# Reshaping a minibinder against a nitroreductase domain

The target was a nitroreductase domain-containing protein from Desulfovibrionales.

Target sequence: MQDISRLLFYAYGETGSLDTGSYIVRLRSIPSAGALYPLDIYVLACTVKSLESGLYHYNVRDHALEELKQGDFLQSIIPLIQNSNNFWLKQAGLILFVTATFRRNQMKYGERGYRGVLLDAGHLAQNIQLAATGLGLGACVLMGCMDDPVNDFLGVDGVEESVLYAISIGRPARQHQKNTEEDGGLS

Starting binder sequence: MELTKEERYLERRRKRFEEDMEQVARMFEEAGDNEEARLEALDRARDIIRRGLREANAVRVVPLN

Modelled complex:
Amino acid sequence: MQDISRLLFYAYGETGSLDTGSYIVRLRSIPSAGALYPLDIYVLACTVKSLESGLYHYNVRDHALEELKQGDFLQSIIPLIQNSNNFWLKQAGLILFVTATFRRNQMKYGERGYRGVLLDAGHLAQNIQLAATGLGLGACVLMGCMDDPVNDFLGVDGVEESVLYAISIGRPARQHQKNTEEDGGLS
Amino acid sequence: MELTKEERYLERRRKRFEEDMEQVARMFEEAGDNEEARLEALDRARDIIRRGLREANAVRVVPLN
Repeated sequence: MQDISRLLFYAYGETGSLDTGSYIVRLRSIPSAGALYPLDIYVLACTVKSLESGLYHYNVRDHALEELKQGDFLQSIIPLIQNSNNFWLKQAGLILFVTATFRRNQMKYGERGYRGVLLDAGHLAQNIQLAATGLGLGACVLMGCMDDPVNDFLGVDGVEESVLYAISIGRPARQHQKNTEEDGGLS
Repeated sequence: MELTKEERYLERRRKRFEEDMEQVARMFEEAGDNEEARLEALDRARDIIRRGLREANAVRVVPLN
């Protein structure tokens, strides 16, 4: 549980706020144009000791996971990603799906809003990679999500909100500390 | 009478929703006739409601603190 909590906090957590007088702008660990933060993180828990297997949504404001589906979905997800033979994907303890709501940025910035969303996406992937590395975990960005099936699995409409990429997370084959757990599970 | 952990979490969530919607109301008041400012307030309100519906439909909530 602590590893997932730290990973998500450093990747996308609230780090501060700005009082504009009329409302409070809540800032996160990535930069985001207009502080719009159009991305959402969905967490597929595959092998995590302290977290039941299932699909979750990361609630940034409350720093919590909202369980959406119960079950072990790794095998059903693998075929929905084009590089399905990827070592990290097949042994993932955790898979993050990052979605975007493009309209939020486009309402404020017009056609330039699309660029802003993709910049946020790059910042987030880099933060996830750095946070995973700092926790002794491996992370692999997987760009080949089959959009419609993945969106259906996540329960997003594919029009206002759609998946951009996935990141598989797990322990390296050679672990830094010895324990009795043989799977790539996370704490 | 003591509240459970879950009851305290739900109360905080309800209070935050009320605070967020009050901020939206202030955004509308300050926007006046400015269409761009009203659209920003509307987008903010839609995001708050979308998040609240997701929370309400969740099977359970797992705090990470």

All structures and binding changes described here were predicted by computation, and none was observed in an experiment.

## The binder's strand

The first mutant swapped V to A at position 62, in the binder's strand, and was expected to reduce affinity. Both residues formed a backbone hydrogen bond with target L65, but only valine reached target L51. Shortening the side chain probably left a hydrophobic patch uncovered, so the starting design remained the parent sequence.

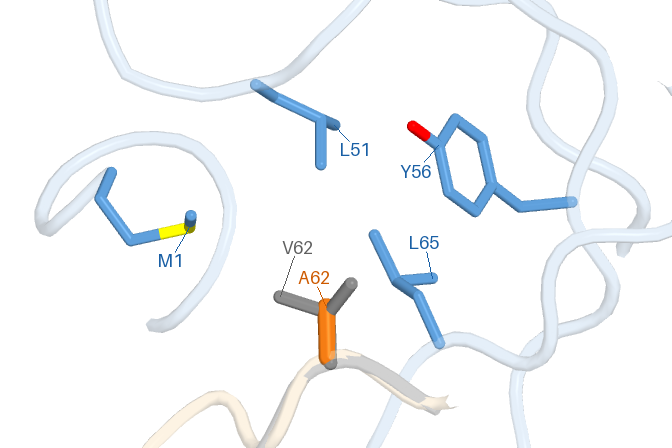
The V to A swap at position 62 near target L51 and L65, with the old side chain in gray, the new one in orange and target residues in blue. Only one of the repeated predictions is pictured each time, with dashes for its possible hydrogen bonds; the description keeps to bonds found in a majority of the models.

Two strand swaps came next, V to R at position 59 and P to F at position 63, and predicted binding was improved. Binder R59 kept the backbone pairing with target E67 while adding a salt bridge to it, contact with target L68 and K69, and a hydrogen bond to target Q70. Binder F63 rested against target A64, which proline had only grazed. Either swap could have been responsible, and both were carried into the new parent sequence.

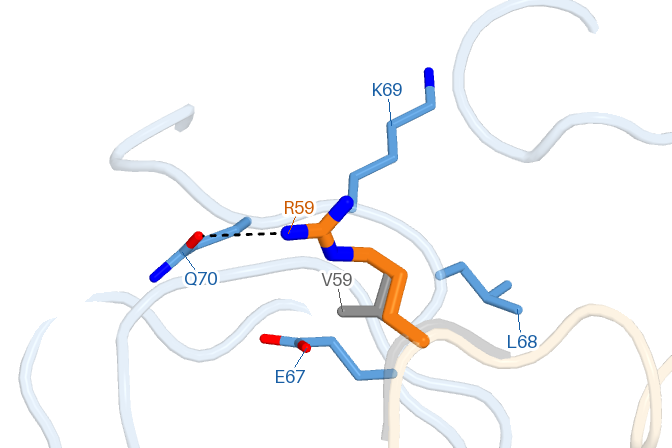
The V to R swap at position 59, with target E67, L68, K69 and Q70.

## The helices

Swapping D to N at position 43, in the second helix, was predicted to strengthen binding. In the parent sequence, the aspartate lay against target R104 and M107 without a salt bridge. Asparagine kept those contacts and added hydrogen bonding with R104, including to its backbone, while binder L42 settled against target M107. A neutral amide can donate hydrogen bonds as well as accept them, which may explain the gain. This mutant became the parent sequence.

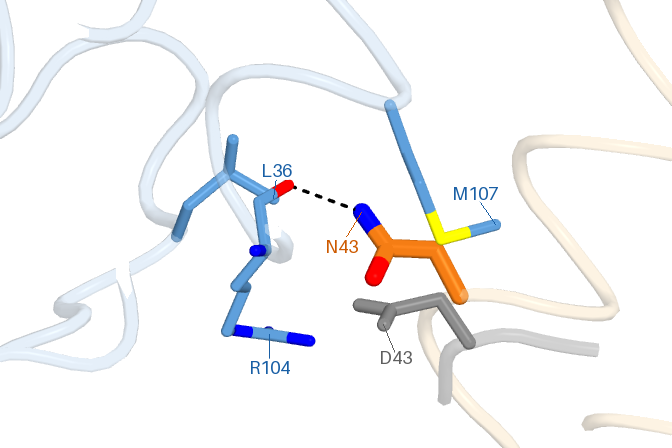
The D to N swap at position 43, with target L36, R104 and M107.

A mutant combining Q to R at position 23 with L to M at position 39 was expected to hurt binding. In the first helix, binder Q23 had touched target Y23 and hydrogen-bonded to the backbone of target I24, whereas arginine merely leaned on I24. In the second helix, methionine stayed at the fringe of target M107, as leucine had. The lost hydrogen bond offered a plausible cause, and the pair was dropped.

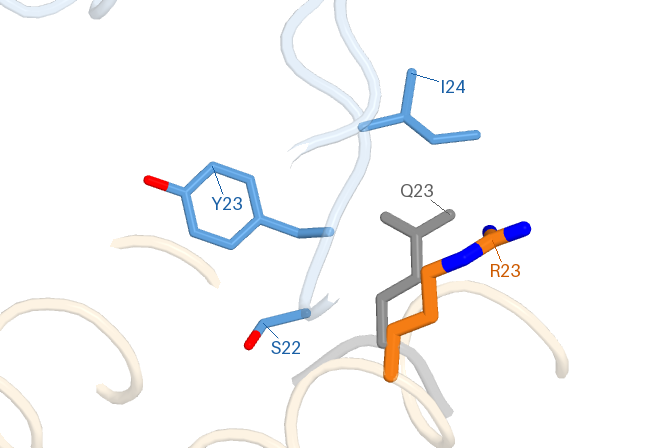
The Q to R swap at position 23, with target S22, Y23 and I24.

Changing L to F at position 39 was predicted to be strongly deleterious. The ring's own contacts did not explain this, since it only brushed target M107. Nearby, however, binder L42 lost contact with M107, and binder N43 lost its backbone hydrogen bond to target R104. A rigid, bulky ring may have disturbed the seating of the helix.

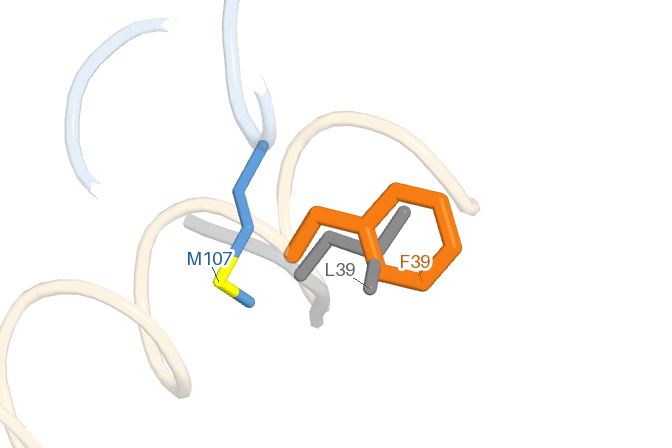
The L to F swap at position 39, with target M107.

## Strand and helix side chains near target A64 and M107

With V to I at position 61, predicted binding was unchanged. The larger strand residue reached target A64, which valine had scarcely met, but distant contacts between binder Y9 and target D62 disappeared. The extra methyl group brought no net advantage and was not retained.

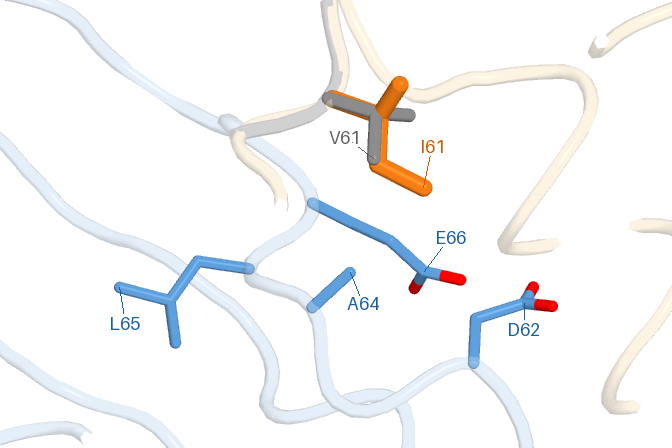
The V to I swap at position 61, with target A64, L65 and E66.

On its own, L to M at position 39 was predicted to be neutral. Flexible methionine made fuller contact with target M107 and seemed to fit where phenylalanine had not. The parent sequence stayed as it was, but the result pointed to R23 as the likely liability in the earlier double mutant.

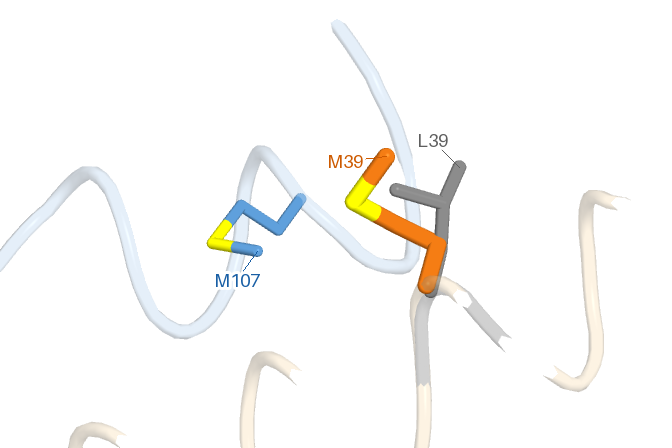
The L to M swap at position 39, with target M107.

The swap of F to W at position 63 was expected neither to help nor to hurt. Tryptophan only skimmed target D62, H63 and A64, giving up phenylalanine's closer fit against A64. That contact therefore appeared to contribute little, and F63 was kept.

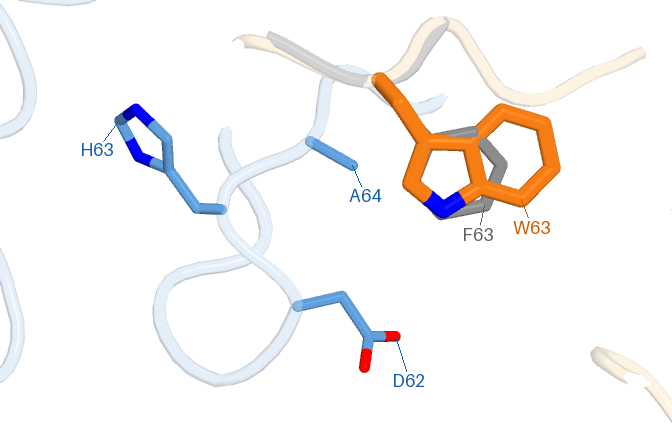
The F to W swap at position 63, with target D62, H63 and A64.

## Polar contacts along the helices and strand

Replacing N with F at position 43 was predicted to weaken binding sharply. The ring touched target R103, R104 and M107, but the hydrogen bonding to R104 was gone. Added nonpolar surface seemed a poor substitute for the amide.

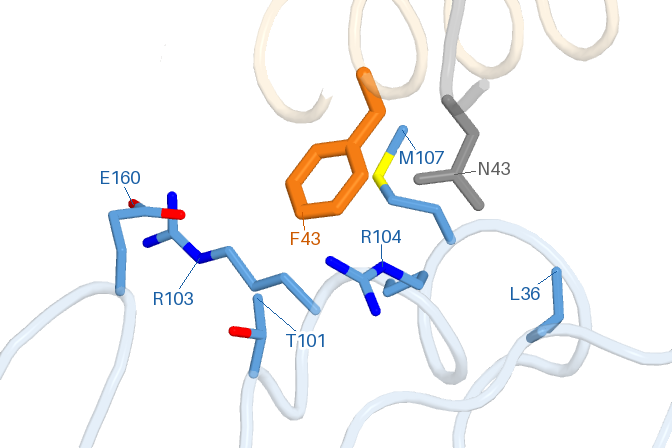
The N to F swap at position 43, with target R103, R104 and M107.

A large reduction in affinity was also expected for E to P at position 30. The binder's glutamate had hydrogen-bonded to target S22, whereas proline made no lasting contact. Proline also lacks a backbone amide hydrogen and may have distorted the first helix.

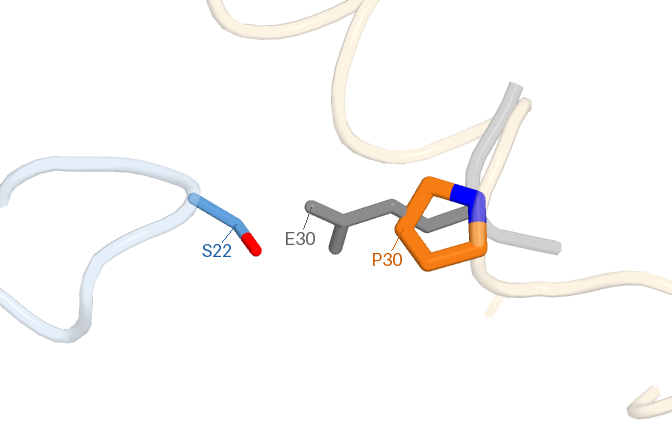
The E to P swap at position 30, with target S22.

The next mutant joined N to V at position 43 with R to Y at position 60, and predicted binding was greatly reduced. Valine still touched target R104 and M107 but, like phenylalanine, lost the hydrogen bonding. In the strand, tyrosine kept the backbone pairing but exchanged salt bridges with target E52 and E67 for hydrogen bonds to target Y56 and E67. Either loss could have been costly, and neither swap was tested alone.

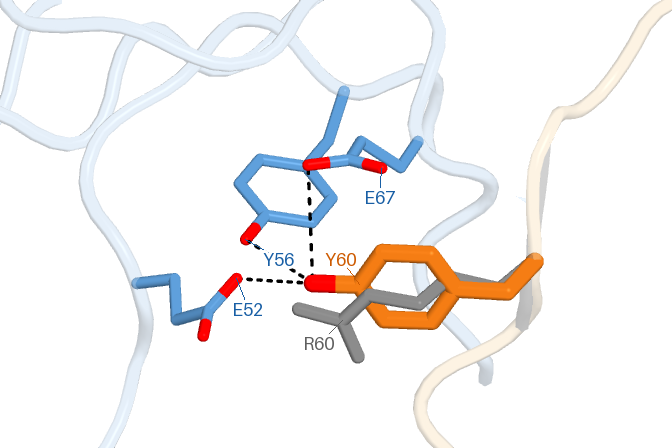
The R to Y swap at position 60, with target E52, Y56 and E67.

For D to Y at position 47, in the second helix, predicted binding was essentially unchanged. Tyrosine gave up the salt bridge with target R104, but stayed against that residue and hydrogen-bonded to target R28. The new interaction may have offset the old one, and the parent sequence retained D47.

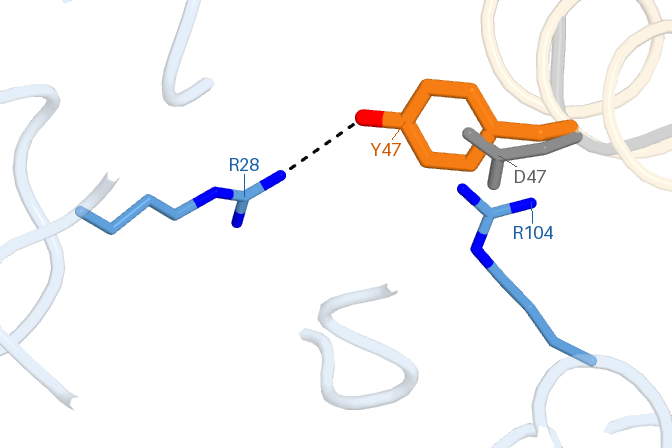
The D to Y swap at position 47, with target R28 and R104.

## The strand, the tail and the first helix

Pairing V to I at position 61 with N to D at position 65 was predicted to be neutral. Isoleucine touched target A64 and E66, while the binder's terminal aspartate lost the hydrogen bond that asparagine had made to target S5. That bond had also vanished in other neutral mutants, suggesting it mattered little. Neither swap was adopted.

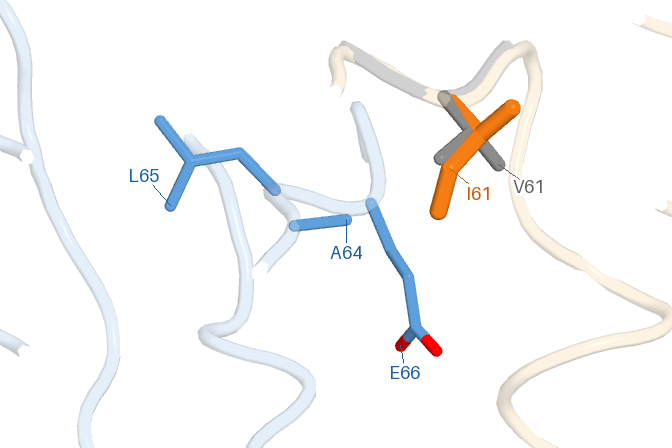
The V to I swap at position 61, with target A64, L65 and E66.

Combining R to H at position 13 with V to I at position 61 was expected to reduce affinity. Isoleucine, here touching target E66, had been neutral alone, so suspicion fell on H13 in the binder's first helix. Neither arginine nor histidine held a stable contact with the target there, so the contacts left the decline unexplained.

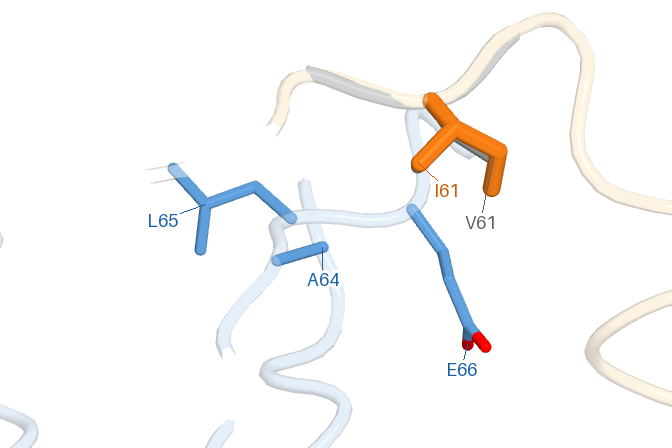
The V to I swap at position 61, with target A64, L65 and E66.

## The helices near target S22, Y23 and K108

The swap of E to F at position 40 was predicted to be deleterious. This second-helix glutamate had formed a salt bridge with target K108 and a hydrogen bond with target Y23. Phenylalanine lay against target L36 and K108 but could supply neither polar interaction, which probably accounted for the loss.

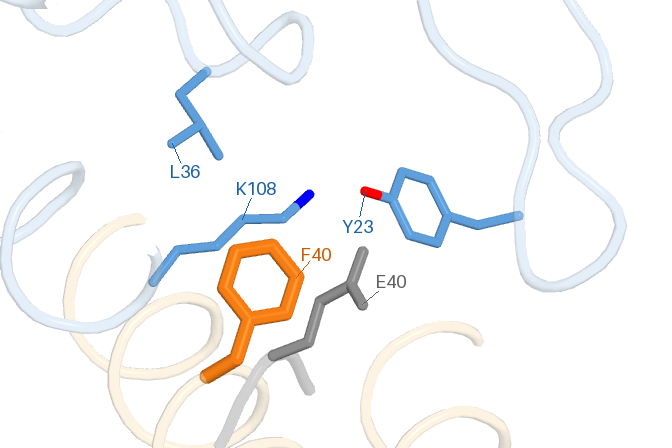
The E to F swap at position 40, with target Y23, L36 and K108.

Together, Q to N at position 23 and E to F at position 30 were predicted to weaken binding. Asparagine preserved the hydrogen bond to the backbone of target I24. Phenylalanine covered target G21 and S22 but, like proline, lost the hydrogen bond to S22. This made position 30 the likelier cause, although the swaps were not separated.

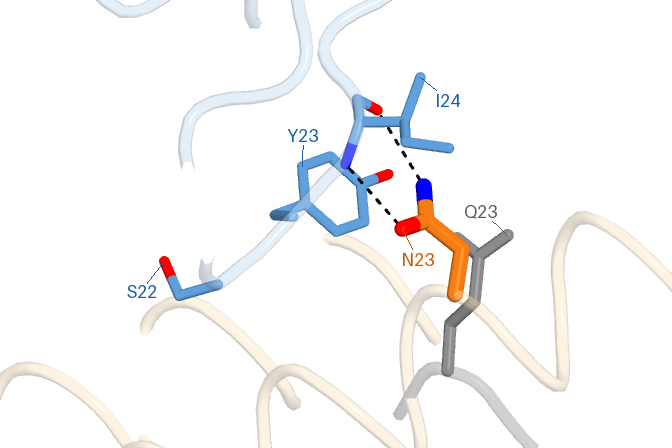
The Q to N swap at position 23, with target S22, Y23 and I24.

With R to Q at position 26, no appreciable change in affinity was expected. The first-helix arginine had hydrogen-bonded to the backbone of target S22, while glutamine only grazed target G21 and S22. The bond seemed dispensable, but the swap offered no gain and was left out.

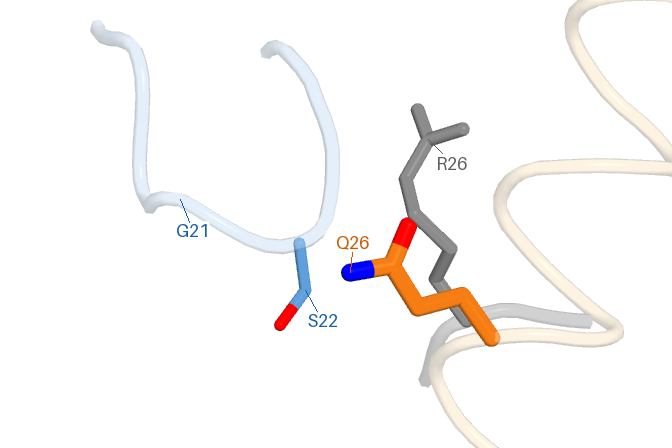
The R to Q swap at position 26, with target G21 and S22.

## The resulting interface

The best design carried D to N at position 43, V to R at position 59 and P to F at position 63. Its predicted binding was greatly improved over the start, and its interface was modelled with confidence.

Final binder sequence: MELTKEERYLERRRKRFEEDMEQVARMFEEAGDNEEARLEALNRARDIIRRGLREANARRVVFLN

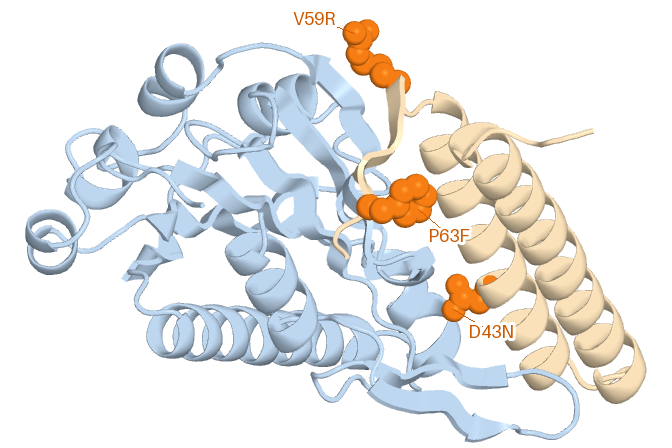
The final complex, with the target in pale blue, the binder in pale orange and side chains that differ from the start as orange spheres.

The predictions favored a binder strand paired with the backbone of target H63, L65 and E67. Along it, they preferred valine to alanine at position 62, against target L51. Arginines at binder positions 59 and 60 suited the acidic patch of target E52 and E67, although neither was tested in isolation. Binder positions 61 and 63 tolerated larger hydrophobic residues without benefit.

On the binder's helices, the predictions favored polar partners: asparagine at 43 for target R104, glutamate at 40 for target K108 and Y23, an amide at 23 for the backbone of target I24, and probably glutamate at 30 for target S22. Binder R50 and R54 bridged to target D40 and E161 in the final model, but were never varied. The changes to avoid were phenylalanine at 39, 40 or 43, proline at 30 and, less certainly, arginine at 23 and histidine at 13. Overall, the modelled target rewarded well-placed hydrogen bonds and complementary charge more than added bulk.